# Designing a minibinder for a BlaI/MecI/CopY family regulator

An arginine projects from a helix of the target, offering a binder both a charged tip and a long hydrocarbon stem. The target is a BlaI/MecI/CopY family transcriptional regulator from the PVC group, possibly a single domain of it.

Target sequence: MDRCEPDKLSRRERQIMDLLFENKELSALDVQERMEDAPGYSAVRTMLRLLEEKGHVTHRTSGRKYLYTPVQSRRSASRGAMRRLLNTFFDNSAEQAIASLLDISSGKLNPEEYGRLSALIEKAKRR

Starting binder sequence: RPPTDREVVRMAERYYRRFLRKLARGELDDYYGTIVFEDPRGVTFAFSLAGIAYAALDDEPDLMYAFRLRRGRVRFVRVGPEEDMYRR

Modelled complex:
């Protein structure tokens, strides 16, 4: 009967998920070795178990160890992260976010990349 | 010497009260409803607002404990190989 907060992760759980998305598949030891200010091995194991119970990770067996993978695809997760970024900093405005990205990228895109971006914008307008 | 199952359950009850106090005091800015406690006896507890908790022992890498959390009480569910925690 009790409801959990379905999409909320602790800071440590978010760190683990970020590592799994970056590296695709990691053991509990691999996760521990990559965490900044890593907790003990048992702490990593219990957090991974909780993440799987909450539906965020899955595992497979490889020899004597488990290899953990996000349930959500990297593409799906990146779309969610983008929505959170838009909501948090850009008033849910794609224009404001794109302007900020272009400002950050000033001088780092070549003409071919600008052409591809323009083509993407034109494609989206024909929707 | 590793704690007995009964000692782990009593530890879970103590750490659950600490978890509830942190919730009541609003001390969750970094934890979003999951808090981990590492006991000096080599037992680690992870508590969640989802009403579940797990414990693992440093000296028994195959074992994990599962608990349900409700209304200020801890209910022991099972102890066993980690693979038993993935079965529903």
């Amino acid at each position: 009967m009790d409801r959990c907060e379905p999409d909320k992760l602790s800071r440590r759980e978010r760190q683990i998920m970020d590592l799994l998305f970056e590296n695709k598949e990691l053991s509990a030891l691999d996760v521990q070795e990559r965490m900044e200010d890593a907790p003990g091995y048992s702490a990593v194991r219990t957090m991974l178990r909780l993440l799987e119970e909450k539906g965020h990770v899955t595992h497979r067996t490889s020899g004597r160890k488990y290899l953990y993978t996000p349930v959500q695809s990297r593409r799906s997760a990146s779309r969610g992260a983008m929505r959170r970024l838009l909501n948090t900093f850009f008033d849910n405005s794609a224009e404001q976010a794109i302007a900020s990205l272009l400002d950050i990228s000033s001088g780092k895109l070549n003409p071919e990349e600008y052409g591809r971006l323009s083509a993407l914008i034109e494609k989206a307008k024909r929707r | 010497r590793p704690p007995t199952d009964r000692e782990v359950v009593r530890m879970a009850e103590r750490y659950y009260r600490r978890f509830l106090r942190k919730l009541a005091r609003g001390e969750l800015d970094d934890y979003y409803g999951t808090i981990v406690f590492e006991d000096p006896r080599g037992v680690t507890f992870a508590f969640s607002l989802a009403g579940i908790a797990y414990a693992a022992l440093d000296d028994e890498p195959d074992l994990m404990y599962a608990f349900r959390l409700r209304r200020g009480r801890v209910r022991f569910v099972r102890v066993g190989p980690e693979e038993d925690m993935y079965r529903r």

All structures here, and all effects of changing the sequence, are computed rather than measured. The 88-residue starting binder lays a beta sheet across the target's helix from Ser42 to Lys54, with loops reaching to either side. Each variant is compared with its parent, the best design so far.

## 1. A56V

Q: Is A56V predicted to help or harm binding?

A: It harms it, and the parent stays. Binder Ala56, on the third strand, rests against target Ser42. With valine, no reliable complex emerges, which suggests too little room for a branched side chain.

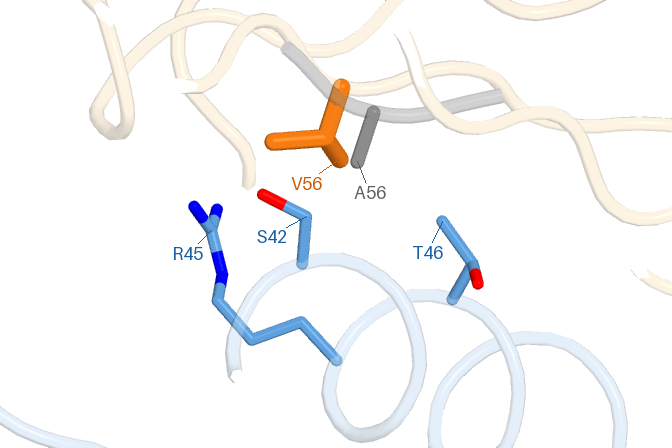
A56V beside target Ser42, Arg45 and Thr46, with the old side chain gray, the new one orange and target residues blue. The close-ups each come from a single predicted structure, whose polar contacts are dashed; the description keeps to bonds found in a majority of the models.

## 2. E82I and E83S

Q: Do E82I and E83S improve predicted recognition of the target?

A: No, recognition worsens, and both are dropped. In the parent, loop residue Glu82 forms a salt bridge with target Arg45, touches Tyr66 and hydrogen-bonds to Tyr68. The backbone of binder Glu83 bonds to target Tyr66. The variant's placement is uncertain, and neither mutation can be singled out.

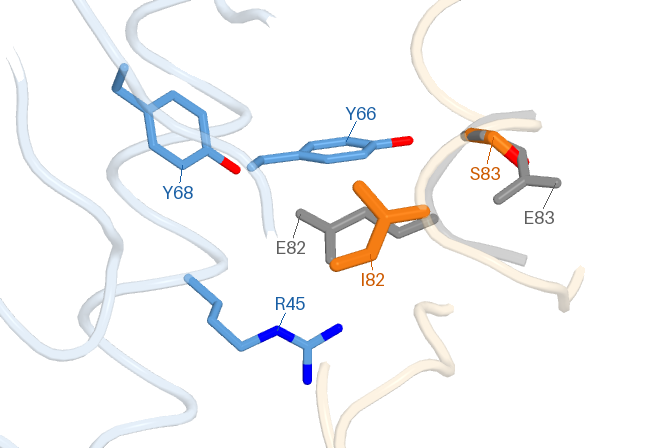
E82I and E83S with target Arg45, Tyr66 and Tyr68.

## 3. Y31D and T44S

Q: Do Y31D and T44S strengthen the binder's modelled hold?

A: Yes, and this variant becomes the parent. On the second strand, Ser44 keeps threonine's contacts with target Ser42 and Ala43, adding hydrogen bonds to Ser42 and the Ala43 backbone. Losing a methyl group may let the hydroxyl settle closer. Binder loop position 31 only grazes target Ser10 before and after, but the pair shares the credit.

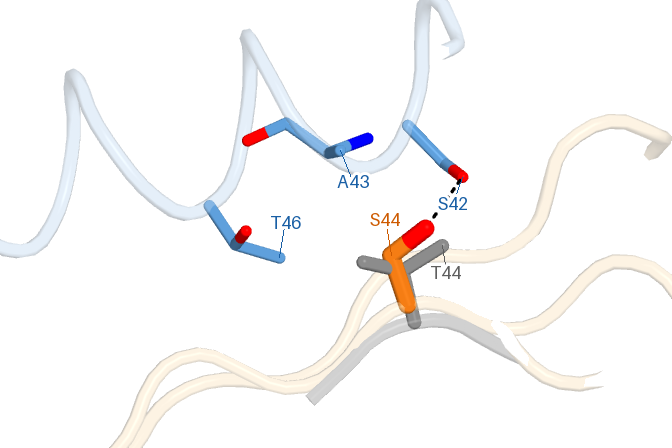
T44S with target Ser42, Ala43 and Thr46.

## 4. D31E and E38S

Q: How does the variant with D31E and E38S compare in predicted affinity?

A: It falls short of the parent, which stays. Binder Glu38, on the first strand, lies against target Pro39 and Ala43 and bonds to the Gly40 backbone. The shorter serine only brushes Ala43. Binder Glu31 also loses aspartate's faint touch on target Ser10, so either mutation may contribute.

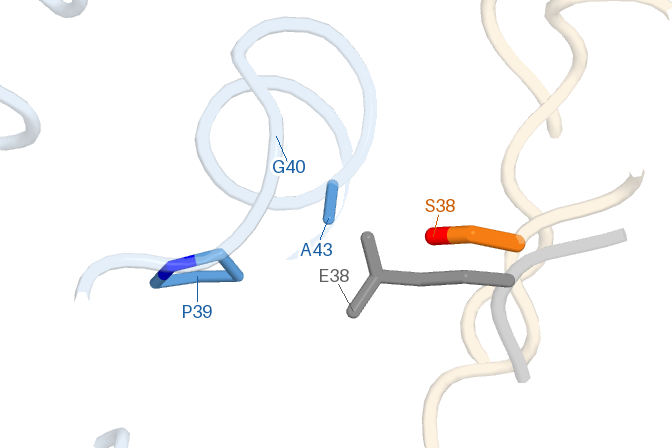
E38S with target Pro39, Gly40 and Ala43.

## 5. Y32F and M64R

Q: Where does the variant with Y32F and M64R rank in predicted binding?

A: Far below the parent, so it is discarded. Binder loop residue Tyr32 leans on target Lys8, while Met64, on the fourth strand, lies against target Arg45 and Arg49. The variant has no dependable bound arrangement. Another arginine could be repelled there, though that effect is not separated from Y32F.

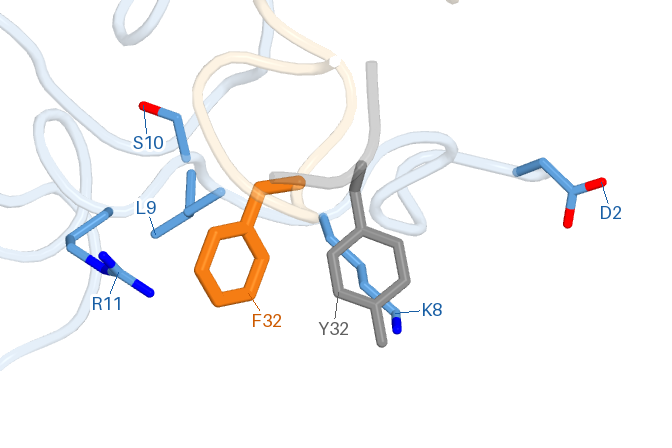
Y32F with target Asp2, Lys8, Leu9, Ser10 and Arg11.

## 6. D29E and E82S

Q: Do D29E and E82S raise, lower or preserve predicted binding?

A: They raise it, and both carry forward. Binder loop position 29 makes no lasting target contact either way. Ser82 gives up glutamate's salt bridge to target Arg45 and hydrogen bond to Tyr68, while binder Tyr32 gains contact with target Leu9. The contacts do not readily explain the gain, but the salt bridge appears dispensable.

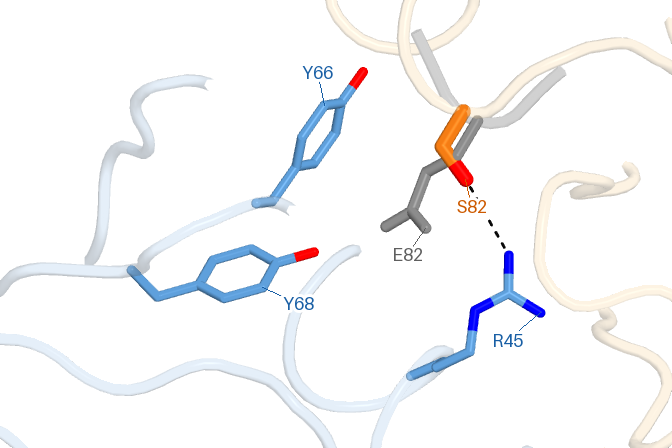
E82S with target Arg45, Tyr66 and Tyr68.

## 7. A46N and P61W

Q: Are A46N and P61W expected to help or harm binding?

A: They harm it, and neither is kept. On the second strand, Asn46 touches target Thr46 as alanine does. In a binder loop, Trp61 keeps proline's backbone bond to target Arg45 and adds contact with Arg64, Lys65 and Tyr66. However, binder Asp31 loses the contacts it has by now with target Ser10 and Arg11. Gains at one edge may come at the other's expense.

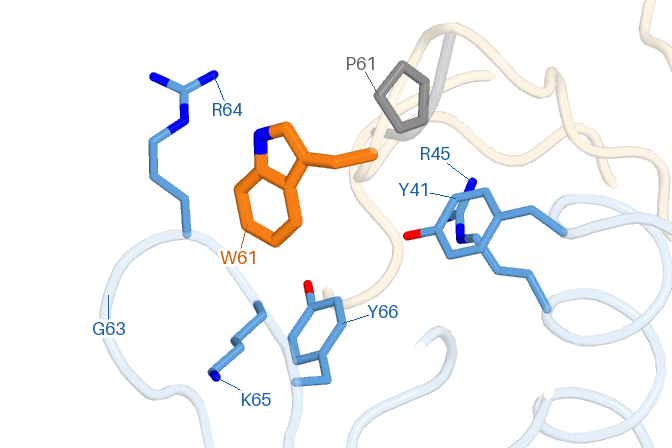
P61W with target Tyr41, Arg45, Gly63, Arg64, Lys65 and Tyr66.

## 8. Y54F

Q: Does Y54F improve predicted recognition?

A: Yes, and it joins the parent. Binder Tyr54, on the third strand, hydrogen-bonds to target Arg49 and Glu53. Phenylalanine loses those bonds but still nestles against Arg49, Leu50 and Glu53. The ring seems to do the useful work, and the hydroxyl's bonds may not repay the cost of shedding water.

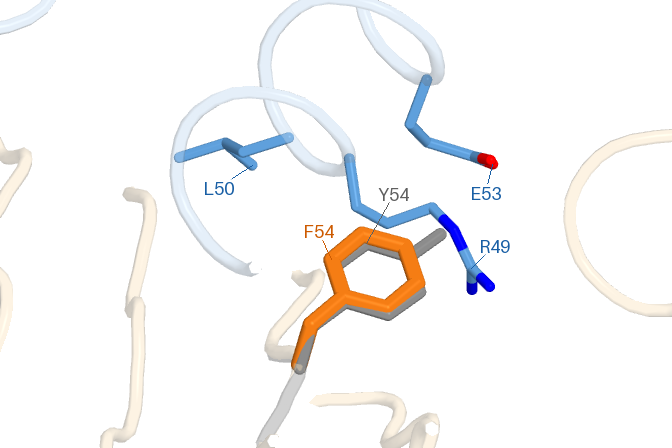
Y54F with target Arg49, Leu50 and Glu53.

## 9. Y32F and M64I

Q: Do Y32F and M64I strengthen the modelled hold?

A: No, it becomes much weaker, and the parent stays. Binder Phe32 still meets target Lys8 and Leu9 but loses tyrosine's bond to the Asp7 backbone. Binder Ile64 only skims target Arg45 and Arg49, where the longer methionine fits against both and Thr46. Binder Asp31 also lets go of target Ser10 and Arg11. Both mutations remain suspects.

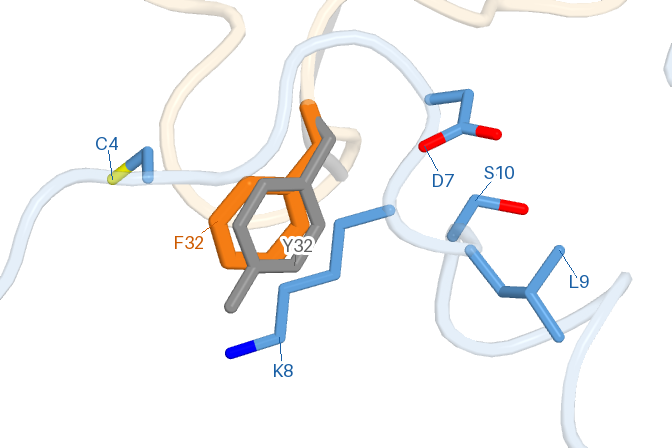
Y32F with target Cys4, Asp7, Lys8, Leu9 and Ser10.

## 10. D31Y and V36S

Q: How does the variant with D31Y and V36S compare in predicted affinity?

A: It falls far short and is set aside. In the parent, Asp31 now touches target Ser10 and holds Arg11 through a salt bridge and a bond to its backbone. Binder Val36, on the first strand, covers target Ala43 and Met47. No convincing complex emerges, plausibly because a charge pair and a nonpolar contact go together.

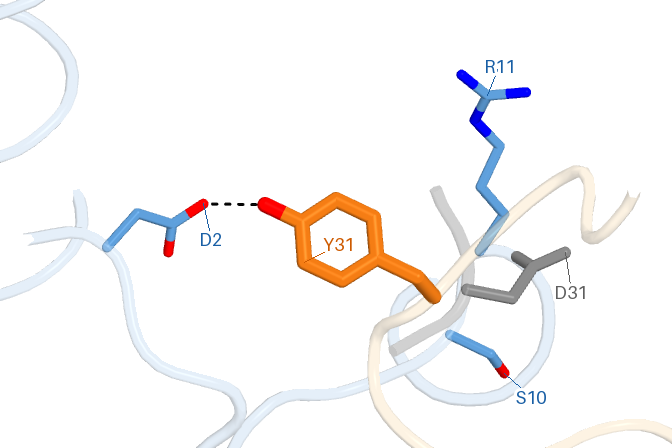
D31Y with target Asp2, Ser10 and Arg11.

## 11. A46V

Q: Where does A46V rank in predicted binding?

A: Above the parent, which it replaces. Binder Ala46 reaches only target Thr46, while valine also reaches Leu50. Valine suits a strand and probably fills a nonpolar gap. The gain comes even though binder Tyr32 loses its bond to target Asp7, and binder Glu83 its bond to target Tyr66.

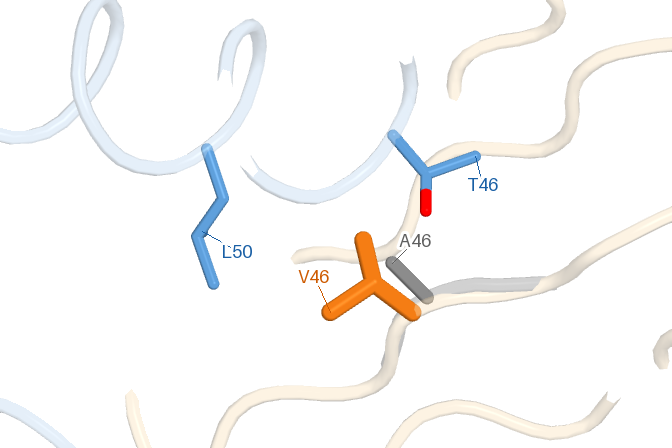
A46V with target Thr46 and Leu50.

## 12. E83A

Q: Does E83A raise, lower or preserve predicted binding?

A: It roughly preserves it, and the parent stays. Binder Glu83 now makes only glancing contact with target Arg49 and Tyr66, while alanine sits against Tyr66. The charge seems to contribute little at this loop position.

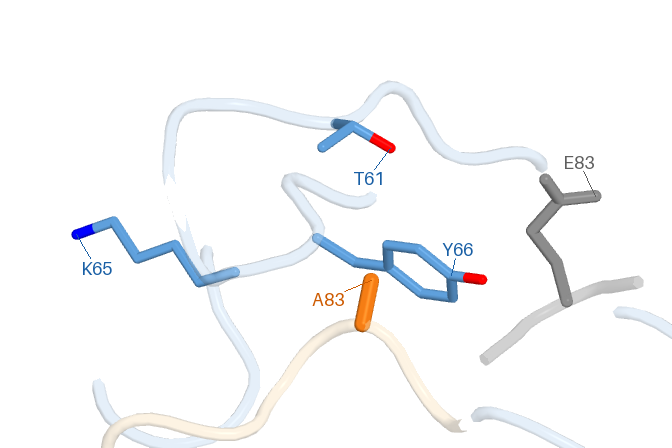
E83A with target Thr61, Lys65 and Tyr66, the old binder laid onto the new pose.

## 13. E83I

Q: Is E83I predicted to help or harm binding?

A: Neither, really, so Glu83 remains. Unlike the loosely placed glutamate, isoleucine presses against target Tyr66 and bonds to it backbone to backbone. Meanwhile binder Glu38 loses touch with target Pro39. Closer contact at this edge apparently brings no net benefit.

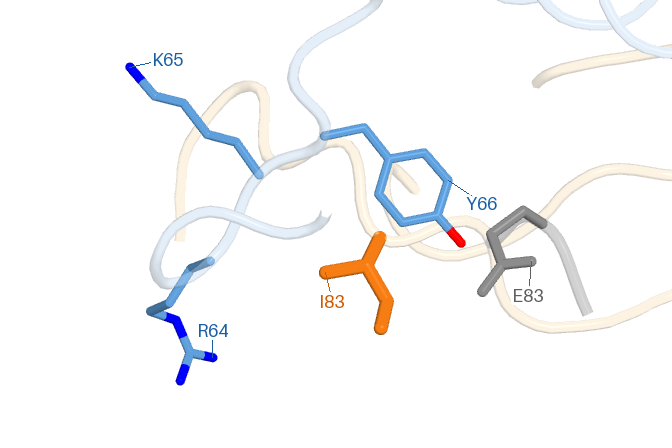
E83I with target Arg64, Lys65 and Tyr66, the old binder laid onto the new pose.

## 14. F54M and D58L

Q: Do F54M and D58L improve predicted recognition?

A: No, it worsens sharply, and both are dropped. Methionine replaces the flat ring lying on target Arg49, Leu50 and Glu53. Leucine cannot make the side-chain hydrogen bond that binder loop residue Asp58 offers target Ser42. Either loss could explain why the variant finds no trustworthy placement.

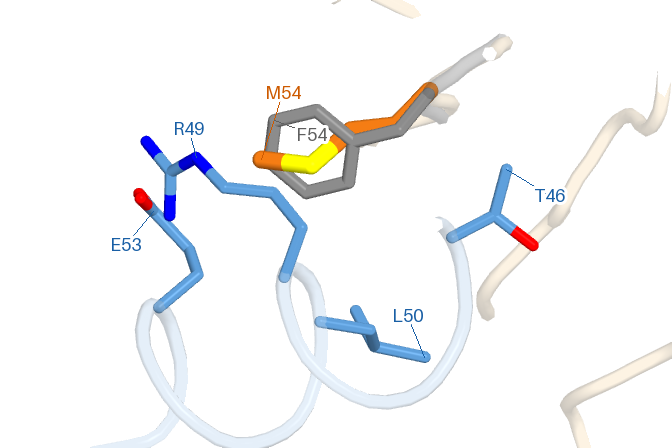
F54M with target Thr46, Arg49, Leu50 and Glu53, the variant laid onto the earlier design's pose.

## 15. F45V and D62L

Q: Do F45V and D62L strengthen the modelled hold?

A: No, it weakens greatly, and the parent stays. Binder Phe45, on the second strand, only brushes target Thr46, as loop residue Asp62 does target Arg45. Such light contacts do not explain why the complex becomes uncertain. The mutations may instead disturb the binder's own fold.

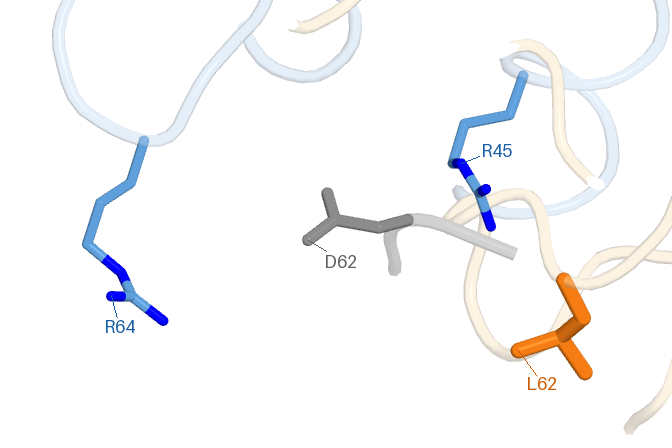
D62L with target Arg45 and Arg64, the variant laid onto the earlier design's pose.

## 16. F54N

Q: How does F54N compare in predicted affinity?

A: It falls far short, so Phe54 stays. Asparagine keeps contact with target Arg49 but loses Leu50 and Glu53, and binder Asp31 loses its salt bridge to target Arg11. This single mutation suggests that a small polar group cannot replace the ring's broad surface.

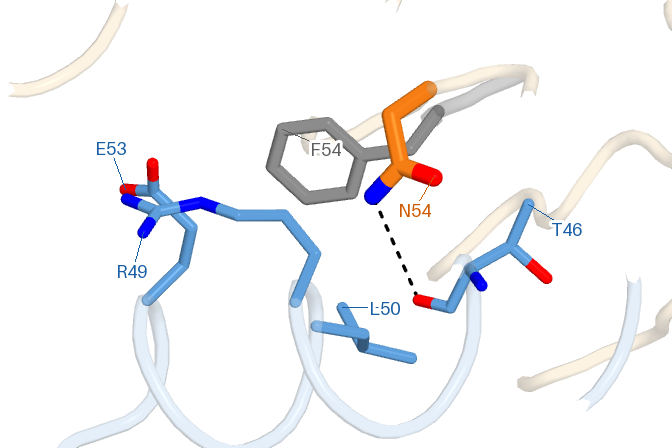
F54N with target Thr46, Arg49, Leu50 and Glu53.

## 17. L23G and D31E

Q: Where does the variant with L23G and D31E rank in predicted binding?

A: Far below the parent, which stays. Binder Glu31 keeps the negative charge yet loses aspartate's contacts with target Ser10 and Arg11, so length may matter. Binder position 23 has no stable target contact, but glycine could loosen the helix it sits in.

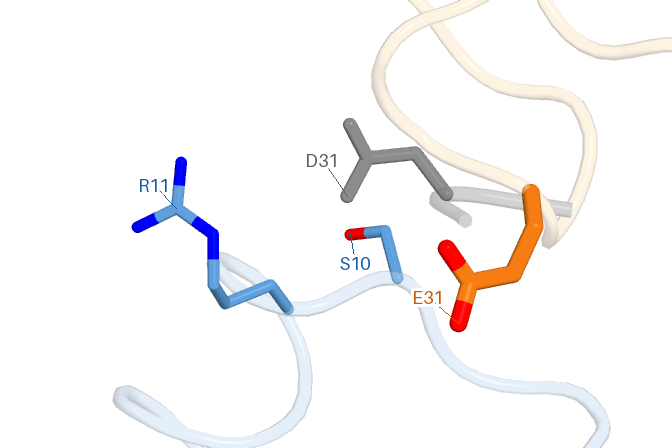
D31E with target Ser10 and Arg11.

## 18. D31Y and E60D

Q: Do D31Y and E60D raise, lower or preserve predicted binding?

A: They lower it greatly, and neither is kept. Binder Tyr31 loses aspartate's grip on target Ser10 and Arg11, while loop position 60 grazes target Arg45 with either acid. Position 31 is the likelier cause, though it is not tested alone.

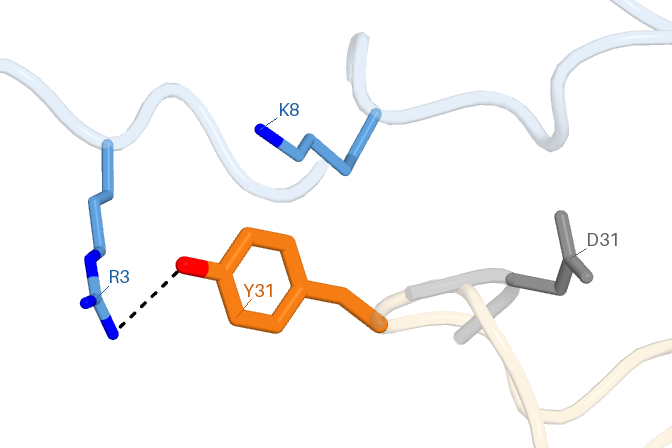
D31Y with target Arg3 and Lys8, the old binder laid onto the new pose.

## 19. V46I and L57Y

Q: Are V46I and L57Y expected to help or harm binding?

A: They harm it, and the parent stays. Binder Ile46 adds target Met47 to valine's contacts. On the third strand, Tyr57 makes a backbone bond to target Arg45, which leucine hardly reaches. Yet binder Met64 loses target Thr46. The added bulk may crowd the interface, though the contacts do not settle the cause.

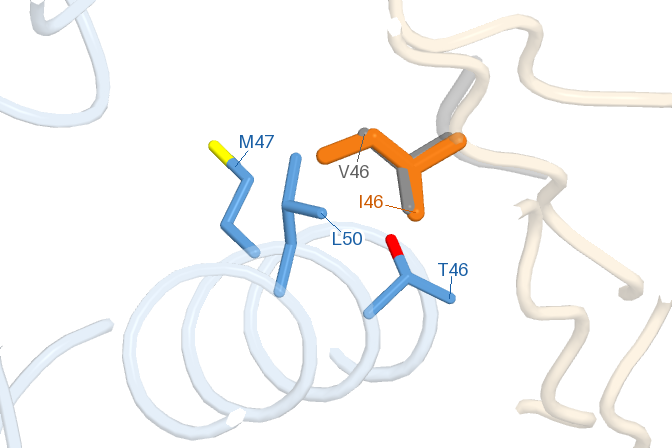
V46I with target Thr46, Met47 and Leu50.

## The resulting design

The best design is variant 11, carrying D29E, Y31D, T44S, A46V, Y54F and E82S. Its predicted binding is far better than the starting binder's, and its interface is modelled with confidence.

Final sequence: RPPTDREVVRMAERYYRRFLRKLARGELEDDYGTIVFEDPRGVSFVFSLAGIAFAALDDEPDLMYAFRLRRGRVRFVRVGPSEDMYRR

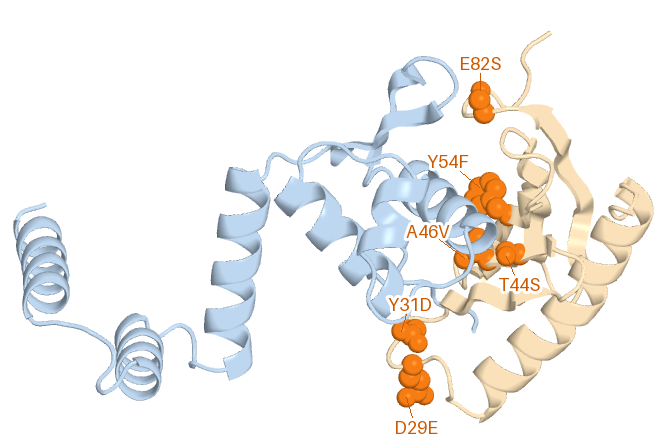
The whole final complex, with the target pale blue, the binder pale orange and side chains that differ from the start as orange spheres.

## What this target wants

The predictions favor a close-fitting, largely nonpolar sheet over the target's helix. Single mutations give the clearest support: binder Phe54 across target Arg49, Leu50 and Glu53, binder Val46 against target Thr46 and Leu50, and a small binder Ala56 beside target Ser42. Binder Val36 and Met64 extend this surface, though they are changed only in pairs.

Around that core, paired mutations point to well-placed polar groups. Binder Asp31 meets target Arg11, binder Glu38 reaches the target's Gly40 backbone, and binder Ser44 and Asp58 bond to target Ser42. Binder position 83 tolerates alanine or isoleucine, and position 82 appears not to need its salt bridge.

The predictions disfavor valine at binder position 56 and asparagine at 54. Less certainly, they disfavor replacing binder Asp31, Tyr32 or Met64. Extra contacts alone do not ensure better predicted binding, and how well each side chain fits seems to matter more.